# Substitutions in a minibinder against a DUF2513 domain-containing protein

The target is a DUF2513 domain-containing protein from Methanogenium.

Target sequence: MKRDMDLIRKILLNIDACEHNDAISGMQIDRYSHQEIAYHVMLLNEAGIIKAKIVCDEGSKIPQEYVIYSITREGYAFLDAFADERLWKKATKVIGDIGDAPIHLVIPLFMELIKAHVI

Starting binder sequence: NKEEEKNKKHEEKLSKIRLKLLREVMKALSPDEEFEKKFKELEKFLEKRIRKVTSEEFVKFLVKLIRKAVKEKLNFDEIAEEVKNFLKSKQ

The predicted pose of the binder on its target:
């Protein structure tokens, strides 16, 4: 399953739009399957961008279900920086397809690009 | 086993993406009136080497490079040396 940075941003926006204190499962995002969303939730959790419980079937590498509790401080820093869709589009255009680089490294790269005025 | 031509195209595409990103980063970090000329000379060193590192290694390096260059106010030549040293260490 391929990492999609637009989905990463959309997941964070959806979590941020939810009412306070409600745990989130079964999120709906146009053009993305439940499996794609669950996979990216797992990636975000592993990267420390959100706090979530991930449920995988025995022997499966792809999560079946999730419960999202919150966005972390690092997660909010990223979301606040890229709340402006213009900056987001510019950043993704500059970075391009950097392969399978782990999300916990790509997010700091996005942040550093803004700080350095590359975007 | 795999299509030889497909692997070559992937490596060339990856090299182009990485060179473009590095160029934008260096241009922003160290504006220089002769930037394009200096980067073109650096690019000769980069072409074969920049595709040999993993995406993880390249991203880690870029983050560290940006932080160092901003903190220490590195000029083009100093940044280029950091890039060369990184790539030499991965051979």
């Amino acid at each position: 399953m391929k990492r999609d940075m637009d989905l990463i941003r959309k997941i964070l926006l959806n979590i941020d739009a939810c009412e306070h204190n409600d745990a989130i499962s079964g999120m709906q995002i146009d053009r993305y399957s439940h499996q794609e969303i669950a996979y990216h939730v797992m990636l975000l959790n592993e990267a420390g961008i959100i706090k979530a419980k991930i449920v995988c079937d025995e022997g499966s590498k792809i999560p079946q279900e999730y419960v999202i509790y919150s966005i972390t401080r690092e997660g909010y820093a990223f979301l606040d920086a890229f709340a402006d869709e213009r900056l987001w589009k510019k950043a993704t255009k500059v970075i391009g397809d950097i392969g399978d680089a782990p999300i916990h490294l790509v997010i700091p790269l996005f942040m550093e690009l803004i700080k350095a005025h590359v975007i | 086993n795999k299509e030889e031509e497909k692997n070559k195209k992937h490596e060339e595409k990856l090299s182009k993406i990485r060179l473009k990103l590095l160029r934008e980063v260096m241009k922003a970090l160290s504006p220089d009136e002769e930037f394009e000329k200096k980067f073109k000379e650096l690019e000769k060193f980069l072409e074969k080497r920049i595709r040999k590192v993993t995406s993880e290694e390249f991203v880690k390096f870029l983050v560290k490079l940006i932080r160092k260059a901003v903190k220490e106010k590195l000029n083009f030549d100093e940044i280029a040396e950091e890039v060369k040293n990184f790539l030499k260490s991965k051979q």

All structures and outcomes here are computational predictions, presumably reasonable but not measured.

## Helix contacts and outlying positions

The first design changes binder Val25 to Leu and Ser55 to Phe. Val25, in helix 1, grazes target Leu113 and Val118, while Ser55, in helix 3, hydrogen-bonds to the backbone of target Ile98 and rests against Ala101. The pair is expected to reduce affinity sharply, and the model finds no reliable binding mode. Phenylalanine lacks a hydroxyl and may crowd the target loop, although the leucine could also contribute.

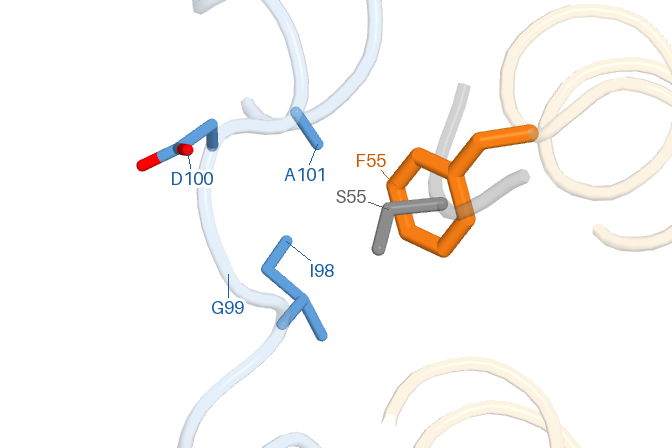
Binder Ser55 to Phe beside target Ile98, Gly99, Asp100 and Ala101, with the old side chain gray, the new one orange and target residues blue. Dashes in these pictures mark polar contacts in a single prediction; the text counts only contacts that most of the models share.

The starting binder remains the incumbent, the best design so far, and next receives Ala28 to Val and Glu56 to Lys. Ala28 contacts target Val118, and Glu56 lies against target Leu105. This design ranks lower and cannot be placed with confidence. Either the added bulk or the charge reversal could be responsible.

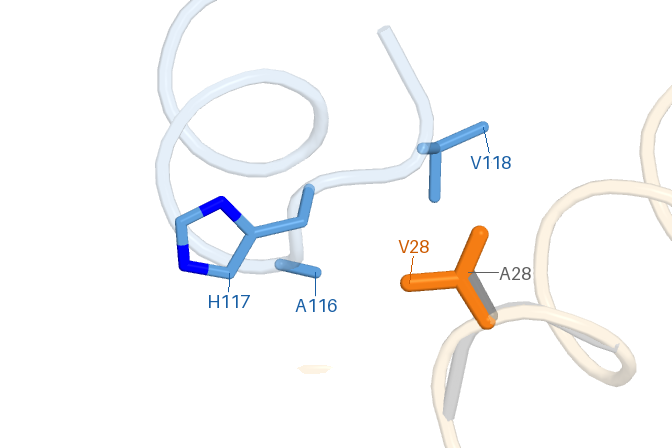
Ala28 to Val near target Ala116, His117 and Val118, with the variant overlaid on the earlier pose.

Glu4 to Ser alters a helix 1 residue with no persistent target contact. The substitution is predicted to be neutral, and the incumbent stays. Serine makes no lasting contact either, which probably explains the indifference.

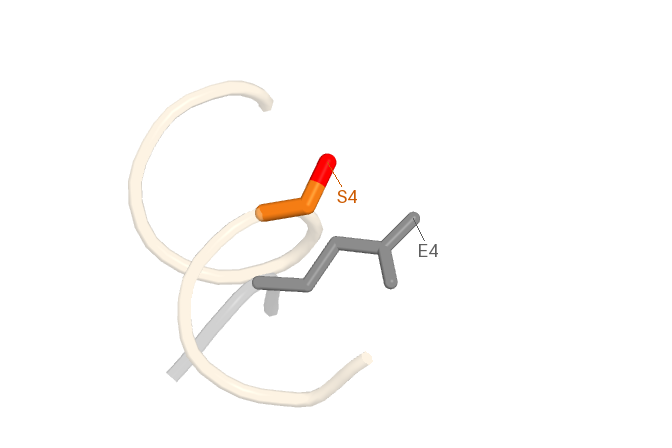
Glu4 to Ser, with no target residue close enough to show.

Phe35 to Ala removes an aromatic ring from helix 2, where it has no steady contact with the target. It is expected to hurt, and the binding mode becomes uncertain. Interface contacts do not explain this result.

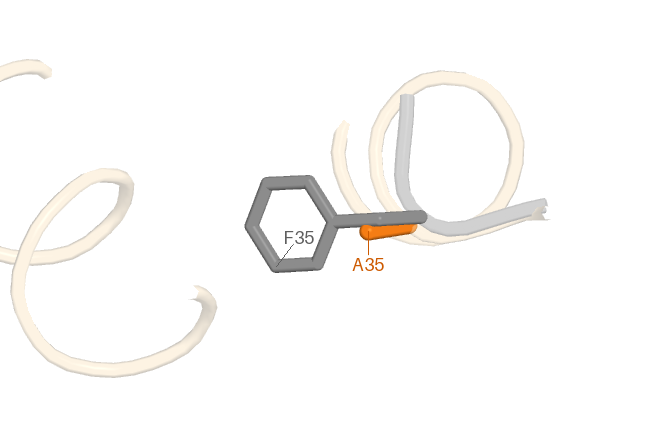
Phe35 to Ala, with the variant overlaid on the earlier pose and no target residue within drawing range.

## The face opposite target Val94 to Glu112

Leu21 to Met is combined with Ser55 to Ala. Leu21 sits against target Val94 and Ile95, and Ser55 supplies the hydrogen bond to target Ile98. Together they are predicted to be deleterious, with no dependable placement on the target. Alanine cannot make that bond, and flexible methionine may fit the hydrophobic patch less well, but the effects are not separable.

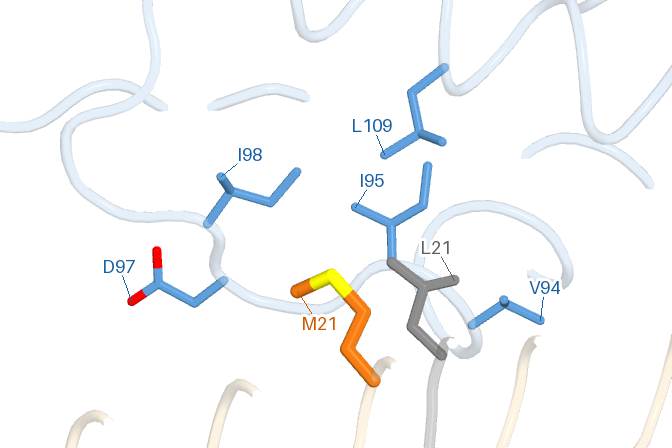
Leu21 to Met among target Val94, Ile95, Asp97, Ile98 and Leu109.

Another design makes three substitutions in helix 3: Ser55 to Ala, Glu56 to Asp and Arg67 to Asn. The original residues provide, respectively, the bond to target Ile98, packing against Leu105 and a salt bridge with Glu112. The combination ranks lower, and its pose is unresolved. All three side chains shorten, and losing the hydroxyl and the positive charge plausibly weakens the polar anchoring.

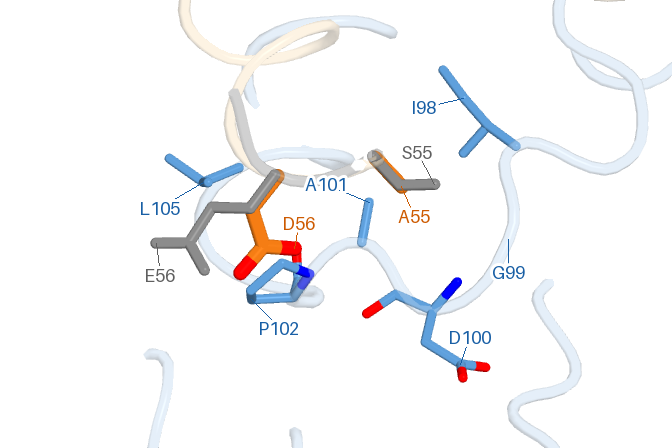
Ser55 to Ala and Glu56 to Asp near target Ile98 to Pro102 and Leu105, with the variant overlaid on the earlier pose.

Leu21 to Ile, Glu56 to Lys and Ile66 to Ala replace residues that touch target Val94 and Ile95, Leu105, and Glu112, respectively. A large reduction in affinity is expected, and no credible complex emerges. Isoleucine branches closer to the backbone than leucine, and alanine gives up packing surface. Lys56 has now appeared in two lower-ranked designs, though never alone.

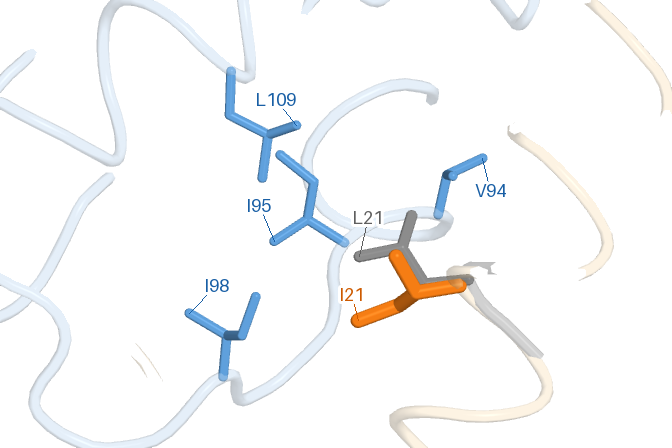
Leu21 to Ile near target Val94, Ile95, Ile98 and Leu109, with the variant overlaid on the earlier pose.

Val59 to Ile comes with Lys71 to Glu. Val59 nestles among target Ile98, Leu105 and Leu109, whereas Lys71 has no regular partner on the target. The pair is expected to hurt and leaves the pose in doubt. An extra methyl group may overfill this hydrophobic site, although an indirect effect of the charge reversal cannot be excluded.

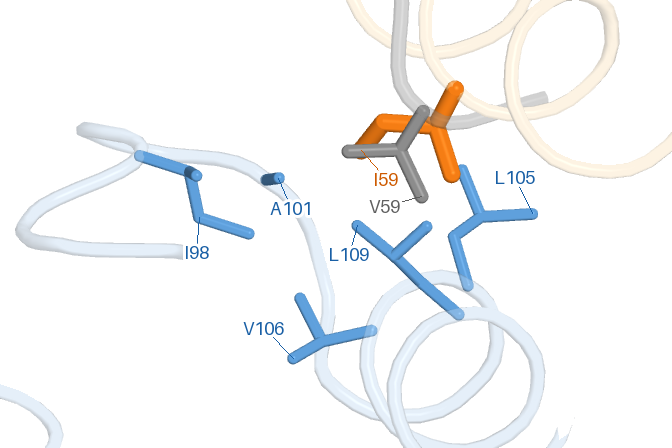
Val59 to Ile among target Ile98, Ala101, Leu105, Val106 and Leu109.

## Around the target's Asp97 loop

Ile17 to Ser changes a helix 1 residue that lies against target Asp97. It is expected to enhance affinity greatly, and this design becomes the incumbent. Ser17 keeps the contact and adds a hydrogen bond to the Asp97 backbone. Binder Leu14 also gains contact with target Asp97 and Ile98, and Ser55 with target Gly99. A small polar side chain probably lets the loop settle closer while satisfying an exposed backbone group.

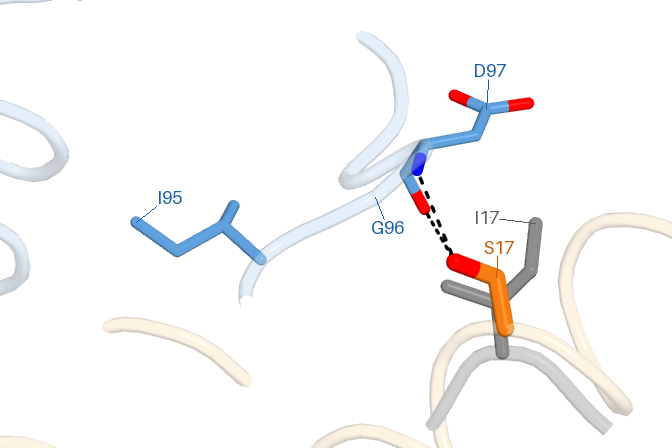
Ile17 to Ser beside target Ile95, Gly96 and Asp97.

On this background, the next design carries Glu24 to Ser, Ser55 to Asn and Arg67 to Met. Glu24 touches target Val94, Ser55 bonds to target Ile98, and Arg67 pairs with target Glu112. It ranks far lower. Ser24 only brushes Val94 and Val118, Met67 meets Glu112 without a salt bridge, and Asn55 hydrogen-bonds to target Asp100 instead of Ile98. Leu14 and Ser17 lose their packing against the loop, suggesting that the new bond does not hold it in the same way.

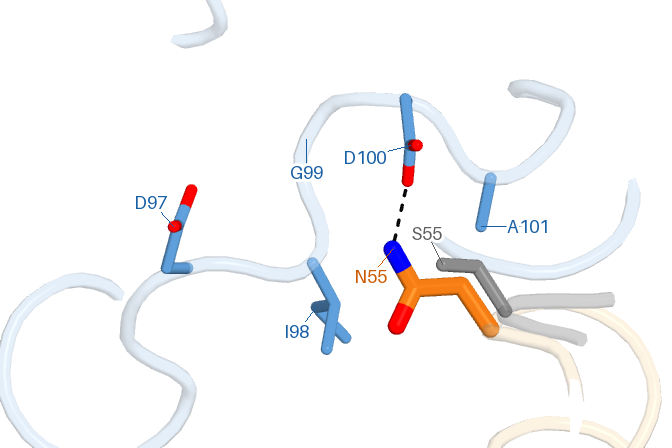
Ser55 to Asn beside target Asp97 through Ala101.

Ser17 to Phe replaces the residue bonded to the backbone of target Asp97. The substitution is predicted to be strongly deleterious, and the model no longer settles on a pose. Like the original isoleucine, phenylalanine is bulky and has no hydroxyl, so it probably both obstructs the loop and forfeits the bond.

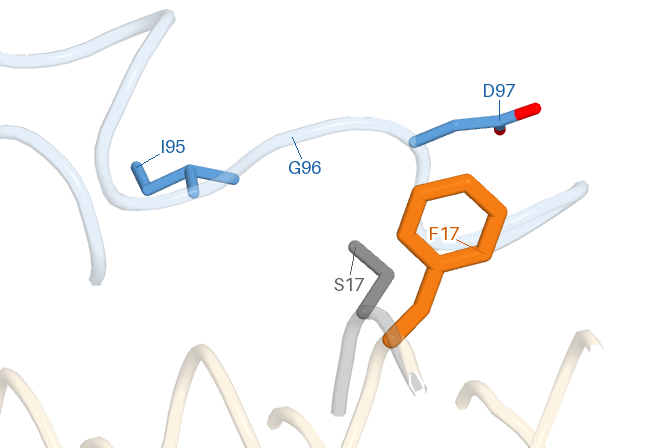
Ser17 to Phe beside target Ile95, Gly96 and Asp97.

Leu14 to Ala and Arg67 to Ile affect the packing against target Asp97 and Ile98 and the salt bridge with target Glu112. This design ranks below the incumbent. The binder adopts a different pose, with Ala14 disengaged and Ile67 against target Ile98. Removing two widely separated anchors may allow the rearrangement.

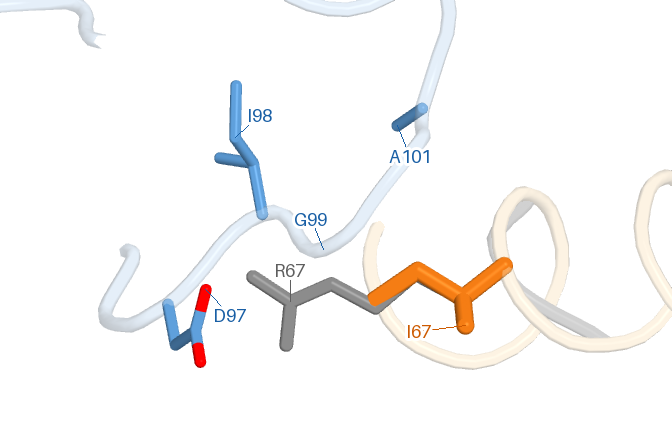
Arg67 to Ile near target Asp97, Ile98, Gly99 and Ala101, with the old binder overlaid on the new pose.

## The edges of the interface

Ala28 to Val and Phe35 to Ala are now tested together on the Ser17 incumbent. Ala28 touches target Val118, and Phe35 has no stable target contact. The pair is expected to help, and both substitutions are carried forward. Val28 still meets Val118, Ala35 remains out of contact, and binder Ile66 gains contact with target Leu113, perhaps through a small shift in helix packing. Both substitutions appeared earlier in lower-ranked designs, Phe35 to Ala on its own, so context evidently matters and neither can take sole credit.

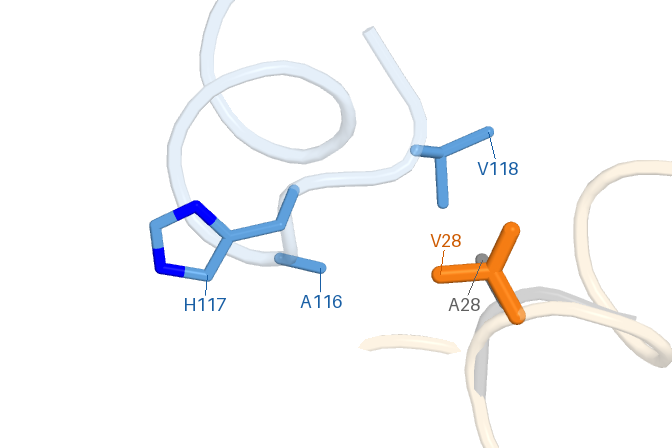
Ala28 to Val beside target Ala116, His117 and Val118.

Ser17 to Thr is paired with Glu24 to Ser. Ser17 bonds to target Asp97, and Glu24 now just grazes target Val118. Affinity is expected to fall steeply, and no trustworthy pose is found. Threonine retains a hydroxyl, but its methyl group may not fit against the loop. Ser24 also featured in an earlier large decline, so the cause remains ambiguous.

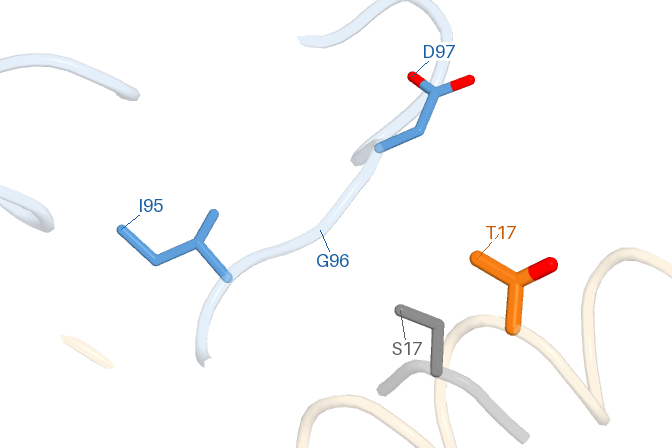
Ser17 to Thr beside target Ile95, Gly96 and Asp97.

Three arginines enter with His10 to Arg, Lys60 to Arg and Val70 to Arg. His10 and Val70 lightly touch target Asp97 and Ala116, respectively, and Lys60 lies against target Leu105. The set is predicted to be beneficial and forms the new incumbent. Arg10 has no sustained contact, Arg60 keeps Leu105, and Arg70 lies along target Lys115 and Ala116. The longer reach at position 70 is a plausible contributor, as is added positive charge near an acidic surface, but neither is isolated.

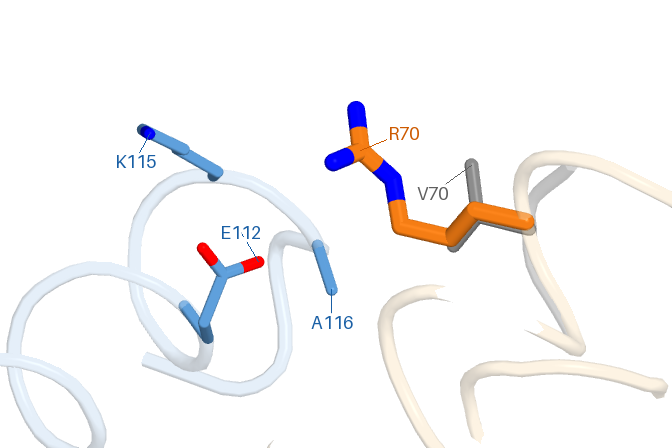
Val70 to Arg near target Glu112, Lys115 and Ala116.

## Polar side chains on helices 1 and 3

Ser55 to Pro replaces the residue that bonds to the backbone of target Ile98 and contacts Gly99 and Ala101. Proline is expected to reduce affinity. It fits against target Gly99, Asp100 and Ala101 but makes no hydrogen bond. This single substitution suggests that packing alone cannot replace the serine's bond, although proline also constrains the backbone.

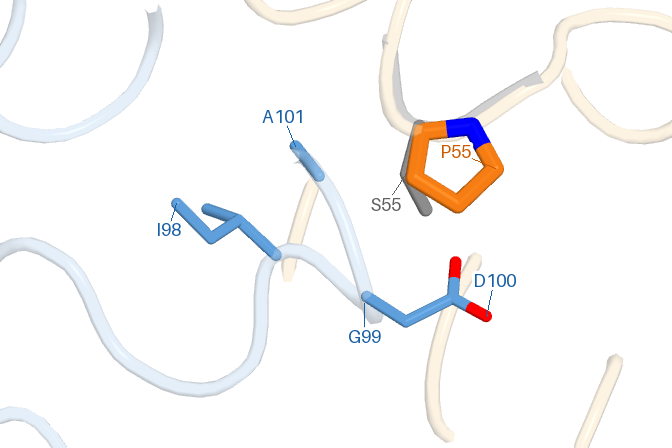
Ser55 to Pro beside target Ile98, Gly99, Asp100 and Ala101.

Ser17 to Asp and Arg67 to Glu change the partners of target Asp97 and Glu112. The resulting design ranks much lower. Asp17 preserves the backbone hydrogen bond but puts a negative charge near Asp97, and Glu67 scarcely reaches Glu112. Binder Arg70 takes over the salt bridge, which apparently does not offset the likely repulsion at both acidic sites.

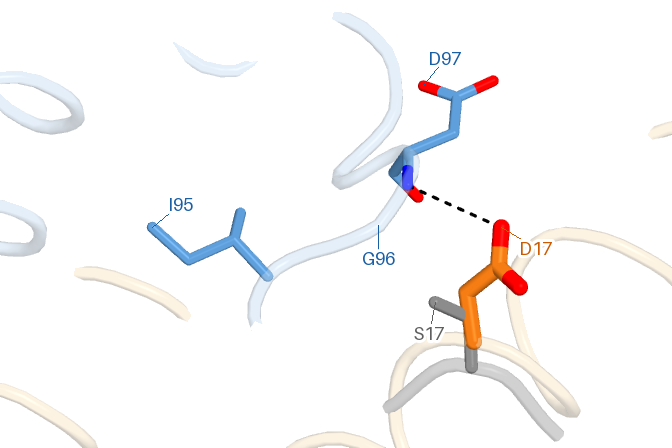
Ser17 to Asp beside target Ile95, Gly96 and Asp97.

Arg70 to Gln shortens and neutralizes the side chain lying along target Lys115 and Ala116. It is expected to hurt severely, and the incumbent stands. The binder moves to a different pose, where Gln70 only skims target Ile98 and Ala101. Arginine's length or charge may help orient helix 3, although earlier designs hold their pose with valine here.

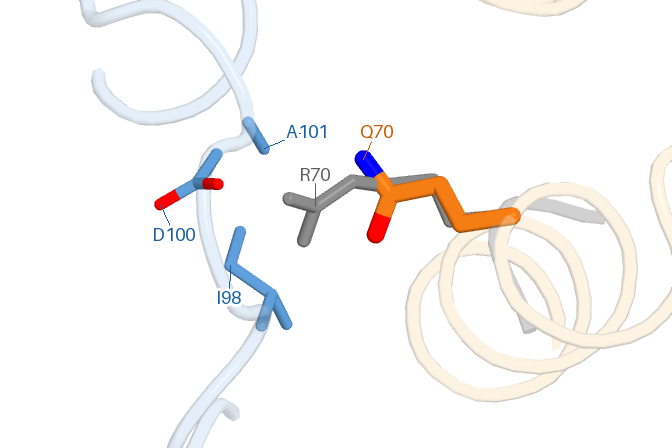
Arg70 to Gln near target Ile98, Asp100 and Ala101, with the old binder overlaid on the new pose.

## The interface as a whole

The best design carries His10 to Arg, Ile17 to Ser, Ala28 to Val, Phe35 to Ala, Lys60 to Arg and Val70 to Arg. It ranks far above the starting binder, and its interface is predicted with confidence.

Final binder sequence: NKEEEKNKKREEKLSKSRLKLLREVMKVLSPDEEAEKKFKELEKFLEKRIRKVTSEEFVRFLVKLIRKARKEKLNFDEIAEEVKNFLKSKQ

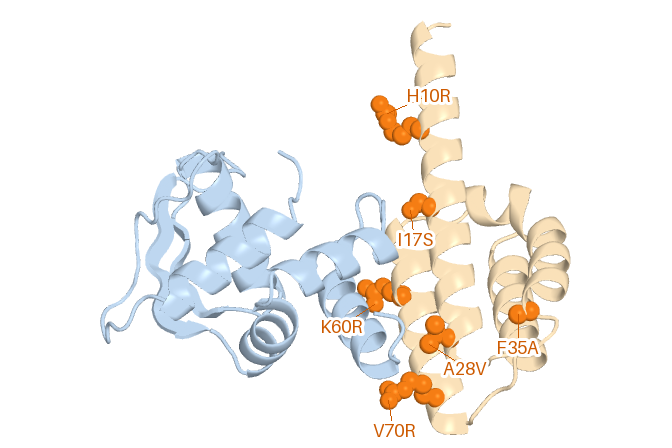
The final complex, with the target pale blue, the binder pale orange and side chains that differ from the start as orange spheres.

The predictions favor small, uncharged hydrogen-bonding residues against the target's loop backbone: binder Ser17 at Asp97 and Ser55 at Ile98, supported by Leu14. They also favor aliphatic packing, with binder Leu21 on target Val94 and Ile95, Val25 and Val28 on Val118, Val59 among Ile98, Ala101, Leu105 and Leu109, Leu62 and Val63 on Leu109, and Ile66 on Glu112 and Leu113. Long, charged side chains line the margins, with binder Glu56 and Arg60 over target Leu105, Arg67 paired with Glu112, and Arg70 along Lys115 and Ala116.

Single substitutions argue against bulky hydrophobic residues at binder position 17, proline at 55 and glutamine at 70. Combined substitutions argue less directly against acidic residues facing target Asp97 and Glu112, loss of the Arg67 salt bridge, shortening binder Leu14, Glu24 or Ile66, reversing the charge of Glu56, and reshaping Leu21 or Val59.